# Shaping a minibinder for a Microvirga DUF2147 protein

An arginine lies on a strand of the DUF2147 domain-containing protein from Microvirga, its long, charged side chain flanked by hydrophobic neighbours. A 92-residue minibinder meets this site with its helices and a long loop.

Target sequence: MKSLPLAAFGLSLLMGVAYAQALDPSGTYLSESGETRVRIAKCGQVYCGTIISTQGDARDVNNPDANLRGRSLVGVQMISNIEPSGNGFTGQLYNYKDGKTYTGKMSFAGKSMQLSGCVLGGLICRSQTWAKLN

Starting binder sequence: QREALEALREALALLREEARGDPDLMRFAERLERRFREVEAEAAGQGPRLSPETKRALQSIVDEIFAEVMPNFLGAGEVKPSDDPRFQRLLQ

Backbone model:
Amino acid sequence: MKSLPLAAFGLSLLMGVAYAQALDPSGTYLSESGETRVRIAKCGQVYCGTIISTQGDARDVNNPDANLRGRSLVGVQMISNIEPSGNGFTGQLYNYKDGKTYTGKMSFAGKSMQLSGCVLGGLICRSQTWAKLN
Amino acid sequence: QREALEALREALALLREEARGDPDLMRFAERLERRFREVEAEAAGQGPRLSPETKRALQSIVDEIFAEVMPNFLGAGEVKPSDDPRFQRLLQ
């Protein structure tokens, strides 16, 4: 029996899968303060970050829409339209602490994500390092 | 270090543009622009390295921008330097 090319053929397919996983920002991330966990997962053609836990029963009290201020922060999409950009990712970052949305920049390195909020055309940024829990 | 002057000039121009229709933010932007022009005047005649006093004045302007524009980023409480390399060199 000659099963000659199956191993080489299977290896090529595995390499292709590895490339897809290297571009996958999905995971659960813990905020620098430890207050908040965010799940990043595919949402349509892009990725989204949704708050999955907070300390206590935190509400969206700073939201510019008064009708939304009573809602739990759990389930709020904190990061939207996460897409590759340059050597990292960009998105829209909703900061529930002030009710404002910033340009988000993200880079992923092993067990962490560097998350930046930027203003003034990206010239002025603040950054945090979030731990990847899984 | 002198590249930080150009970057901050650009940031202040963008701040003025964002301040259109917001009189309080416009007054803030104009106040910072006046301070920046004073720093530019002091930096004139300095070499490629700025004096420690000039660097502190530039950093103070950057810190005021952060405090006004991003006062409570994700509950971190500490203002971190910009990731822009031109501003990062002010910390040296």

All structures and outcomes here are computed predictions, untested by experiment. Each mutant is built on and compared with the template, the best design so far. Mutations are always in the binder.

## The long loop

Problem: N72W replaces a loop residue touching target N95 and K97, and E78Y replaces one with no steady contact. Does predicted binding improve?

Solution: No, it declines, and the mutant cannot be placed reliably. Tryptophan may crowd the backbone hydrogen bond to target N95, but neither mutation is isolated.

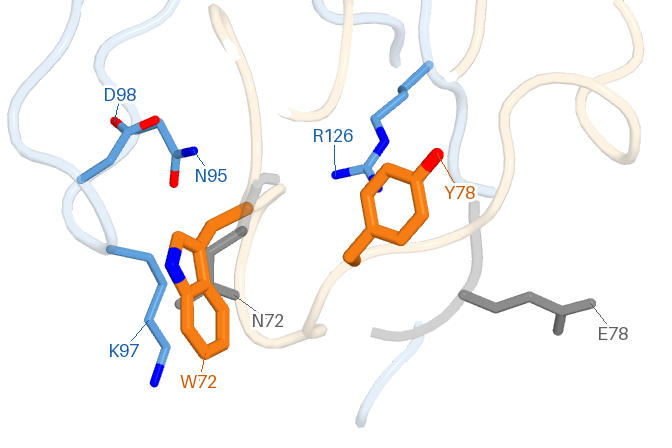
N72W and E78Y, with old side chains gray and new ones orange, beside target N95, K97 and R126 in blue. Only one of the repeated predictions is pictured each time, with dashes for its possible hydrogen bonds; the text goes by what most predictions agree on, which may be fewer bonds.

Problem: F73H changes a ring resting against target L93, G117 and R126. Summarise the consequence.

Solution: Reduced predicted binding, with no dependable bound arrangement. Histidine is probably too small or polar for this spot.

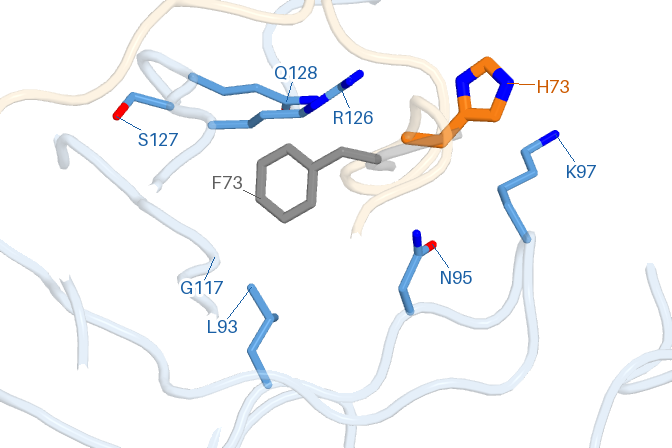
F73H beside target L93, G117 and R126.

Problem: Binder P81 grazes target C125, while binder D83 grazes target S116, C125 and S127. What are P81W and D83Y likely to do to binding?

Solution: Likely nothing, so the template stays. W81 leans on target R126 and Y83 brushes target L123. A hydrogen bond to that leucine's backbone passes from binder S82 to D84, suggesting an even trade.

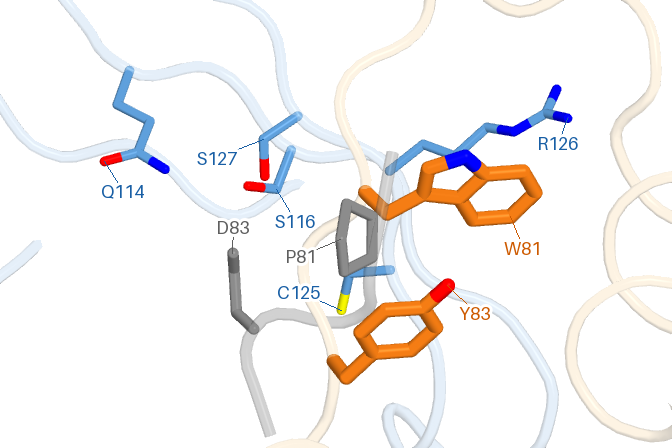
P81W and D83Y beside target S116, C125 and R126.

## The helices and the hydrophobic ridge

Problem: L14I alters a helix 1 residue lying against target L120. Does this improve on the template?

Solution: Yes, predicted binding improves, and L14I is carried forward. Target L120 keeps its contact with position 14 and gains binder A11 and I65, while binder L74 trades target Q128 for Y96. Isoleucine's shape may let the helices settle around the target leucine.

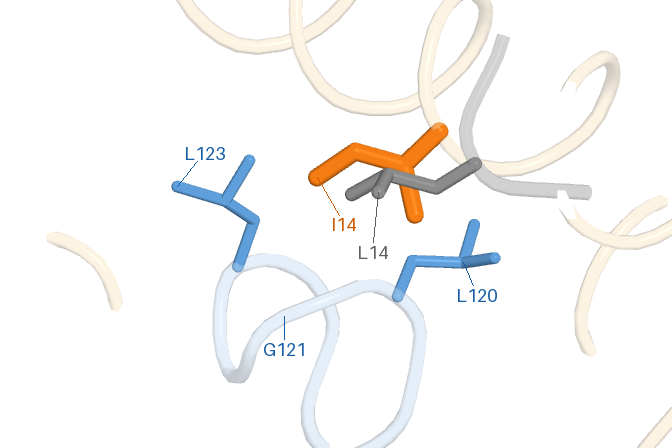
L14I beside target L120, G121 and L123.

Problem: Next door, binder L15 also touches target L120. Summarise the effect of L15I.

Solution: Greatly reduced predicted binding, with no reliable placement. Isoleucine branches closer to the backbone than leucine, a shape that apparently suits position 14 but not its neighbour.

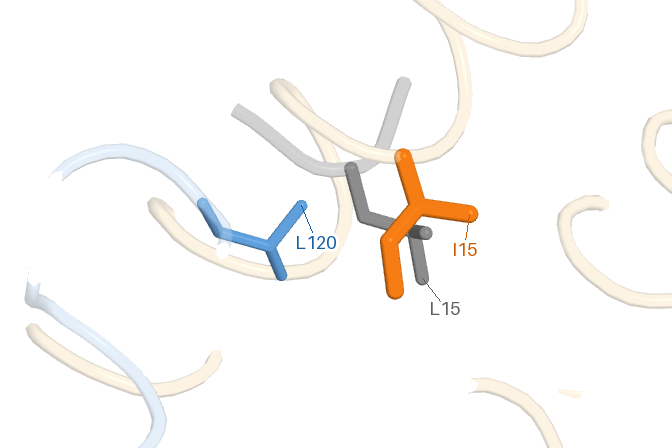
L15I beside target L120.

Problem: F66, in binder helix 3, covers target I124, C125 and R126. Binder F73 touches target L93, S116, G117 and R126 through Q128. What are F66Q and F73I likely to do?

Solution: Likely diminish binding sharply, as modelled. No convincing complex emerges. Adding polarity at 66 or losing the flat ring at 73 could each be responsible.

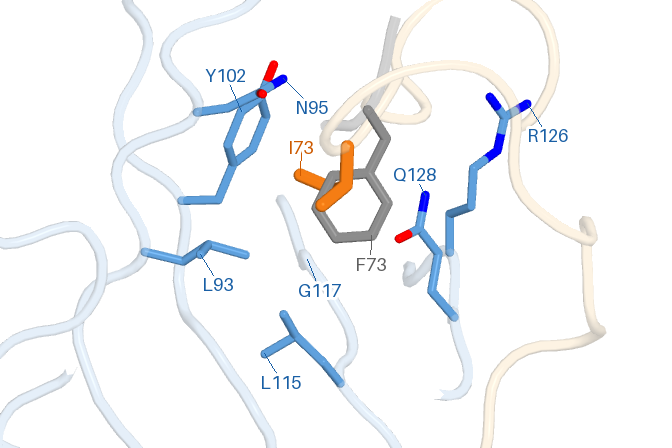
F73I beside target L93, G117, R126 and Q128.

Problem: L15E and I65V change residues of helices 1 and 3 that both meet target L120. Does predicted binding improve?

Solution: No, it falls steeply, and the binder's position becomes uncertain. A charge beside leucine is probably costly, and the shorter valine may also leave a gap.

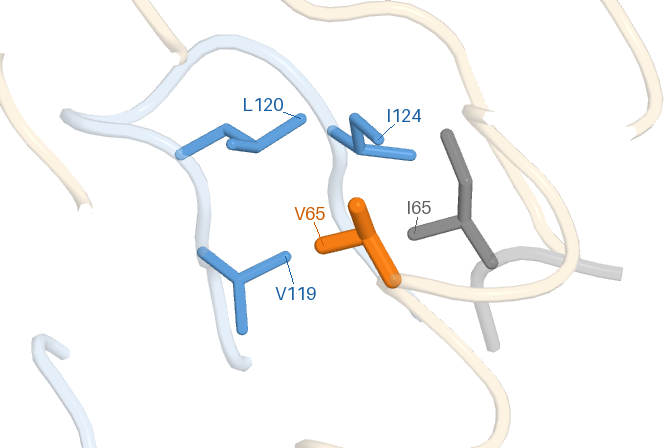
I65V beside target V119, L120 and I124.

## The loop along the target strands

Problem: Binder K80 forms a salt bridge with target E32. Summarise the consequence of K80T.

Solution: Reduced predicted binding. Threonine hydrogen-bonds to the backbone of target S127, but the salt bridge goes, and binder A11 and I65 leave target L120. The new bond apparently cannot repay those losses.

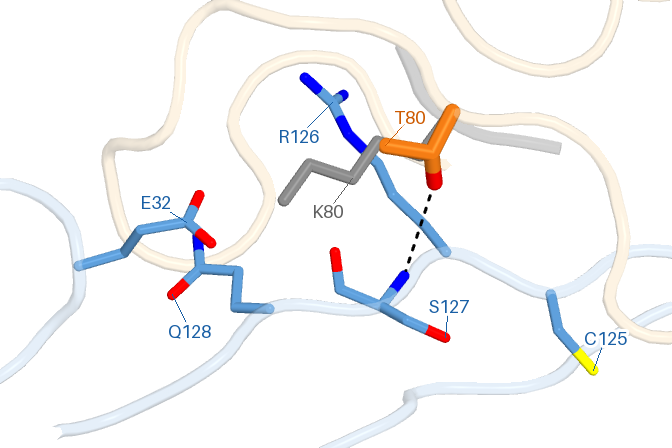
K80T beside target E32 and S127.

Problem: Binder M70 lies against target Y102 and G117, with a backbone hydrogen bond to target R126. What is M70V likely to do?

Solution: It is expected to weaken binding greatly. The mutant finds no clear seat, perhaps because short, branched valine lacks methionine's reach and flexibility.

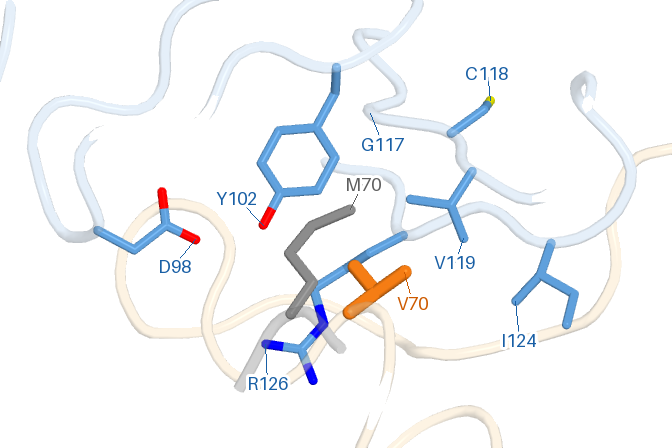
M70V beside target Y102, G117 and R126.

Problem: E10M changes a helix 1 contact with target L123, and A76Y a loop contact with target Q128. Do they improve on the template?

Solution: No, predicted binding declines sharply. M10 still meets target L123, while Y76 reaches target E35 and K97. Binder F73 loses target S127, and its backbone hydrogen bond to target Q128 passes to binder L74. Tyrosine may displace the loop, though methionine could share the blame.

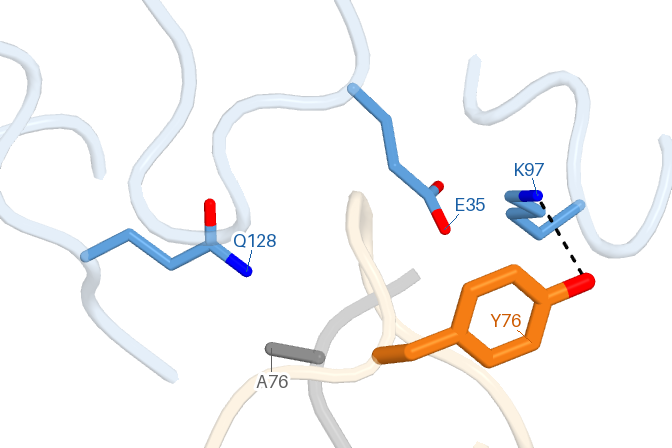
A76Y beside target E35, K97 and Q128.

Problem: The backbone of binder E78 now hydrogen-bonds to target R126, and binder K80 pairs with target E32. Summarise the effect of E78Y with K80Q.

Solution: Reduced predicted binding. Y78 only skims target E32, and Q80 bonds to the backbone of target S127. As with K80T, losing the salt bridge may matter, but so may the change at 78.

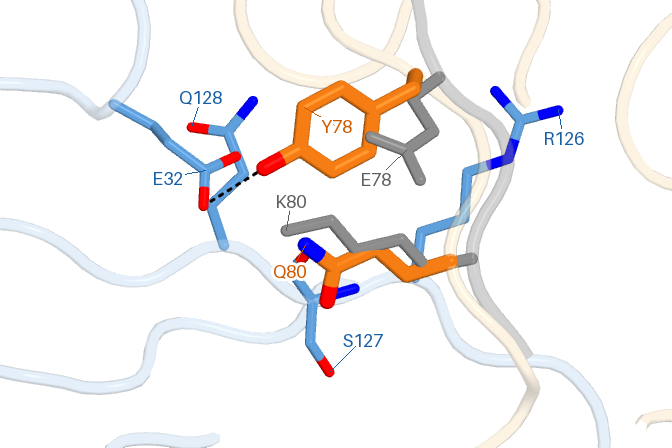
E78Y and K80Q beside target E32, R126 and S127.

## Around target L123 and R126

Problem: Binder F66 rests on target I124, C125 and R126. What is F66L likely to do?

Solution: It is predicted to enhance binding greatly, and it joins the template. L66 keeps those partners and adds a backbone hydrogen bond to target R126. Binder M70, L74 and F87 gain contacts with target C118, Q128 and L123 respectively, though binder V69 loses a bond to target Y102. A smaller residue that remains hydrophobic may permit a closer fit.

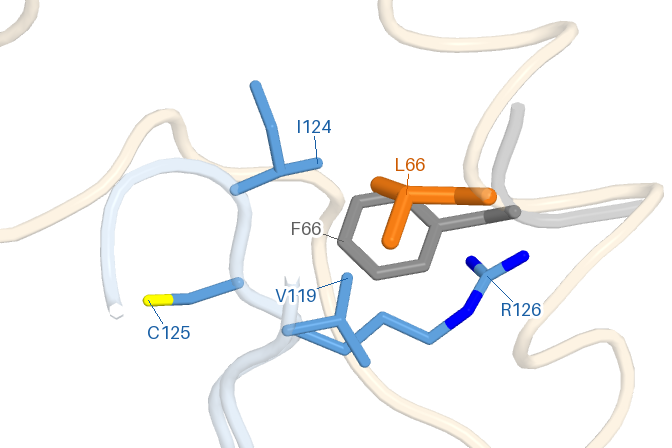
F66L beside target I124, C125 and R126.

Problem: M70W replaces a methionine now touching target Y102, G117, C118 and R126. Does predicted binding improve?

Solution: No, it drops steeply, leaving no trustworthy complex. Since valine also fares poorly, this space seems to need a long but slender side chain.

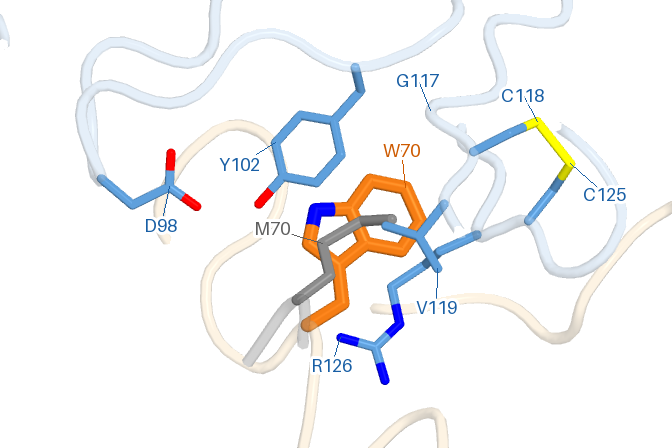
M70W beside target Y102, G117, C118 and R126.

Problem: In binder helix 1, A7 grazes target L123 and E10 presses against it. Summarise the consequence of A7V with E10R.

Solution: Enhanced predicted binding, and both mutations are kept. V7 and R10 each rest on target L123. Target R126 gains backbone hydrogen bonds from binder P71 and A76 and contact with binder D83, but loses its bond to binder L66. Binder M70 also leaves target G117 and C118. Valine may cover the target leucine better, although its share cannot be separated from arginine's.

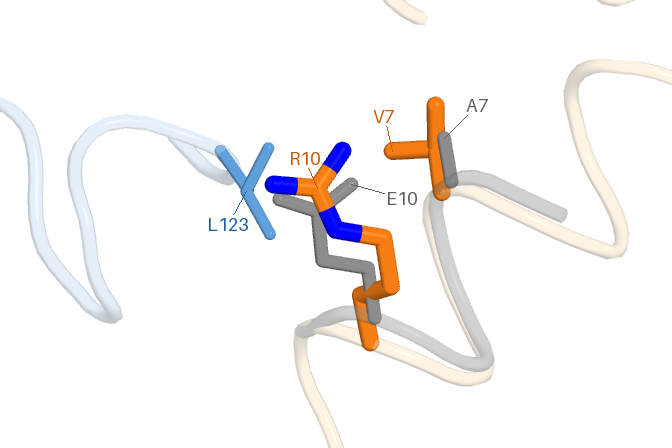
A7V and E10R beside target L123.

Problem: P85, in binder helix 4, sits against target S127. What is P85Q likely to do?

Solution: Likely nothing to modelled binding, so proline stays. Glutamine hydrogen-bonds to target Q114, perhaps replacing one modest contact with another.

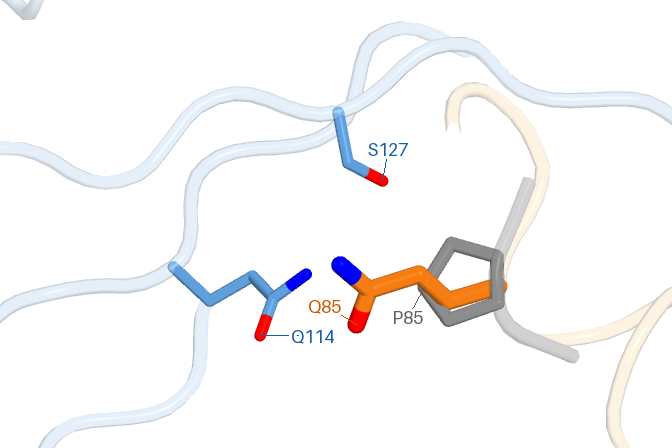
P85Q beside target Q114 and S127.

Problem: R10K alters a contact with target L123, and G77Y replaces a loop glycine that brushes target R126. Does this pair improve on the template?

Solution: No, predicted binding is on a par, and neither is kept. K10 and Y77 only graze those same partners, suggesting that neither side chain is central to the interface.

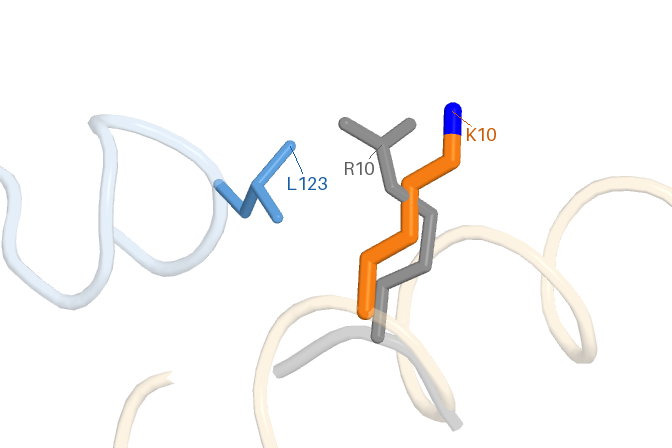
R10K beside target L123.

Problem: The backbone of binder P71 hydrogen-bonds to target R126. Summarise the effect of P71E.

Solution: Reduced predicted binding. Glutamate lightly touches target D98 and Y102, and binder positions 71, 76 and 78 lose their backbone bonds to target R126. Proline's rigidity probably holds the loop in shape, and the nearby aspartate may repel glutamate.

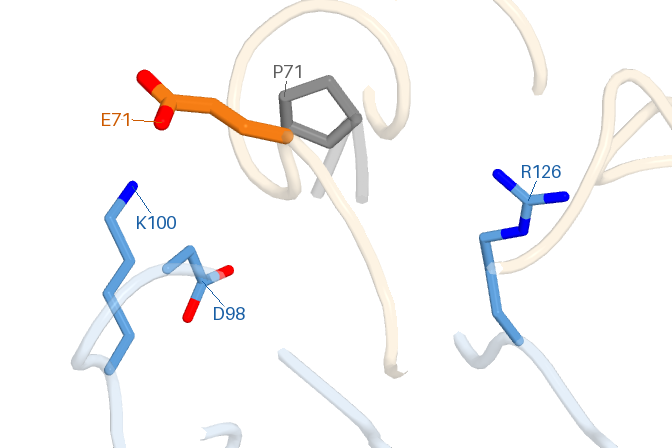
P71E beside target D98, K100 and R126.

## The whole interface

The best design carries A7V, E10R, L14I and F66L, and is predicted to bind far better than the start.

Final binder sequence: QREALEVLRRALAILREEARGDPDLMRFAERLERRFREVEAEAAGQGPRLSPETKRALQSIVDEILAEVMPNFLGAGEVKPSDDPRFQRLLQ

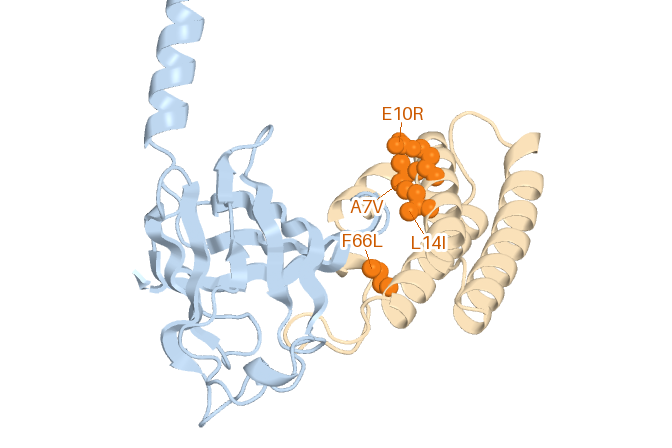
The final complex, with the target pale blue, the binder pale orange and side chains that differ from the start as orange spheres.

The predictions favor closely fitted aliphatic side chains over target L120, L123 and I124: isoleucine at binder position 14 and leucine at 15 and 66. Valine at 7 and arginine at 10 are favored as a pair.

Along the target strands, they favor a binder loop with slender methionine at 70, proline at 71, phenylalanine at 73 and lysine at 80, its backbone offering hydrogen bonds to target N95, R126 and Q128. Binder positions 77 and 85 appear more tolerant.

They disfavor isoleucine at 15, valine or tryptophan at 70, glutamate at 71, histidine at 73 and threonine at 80. Polar residues at 15 or 66 and bulky aromatics at 72, 76 or 78 also look best avoided, though that evidence comes only from paired mutations.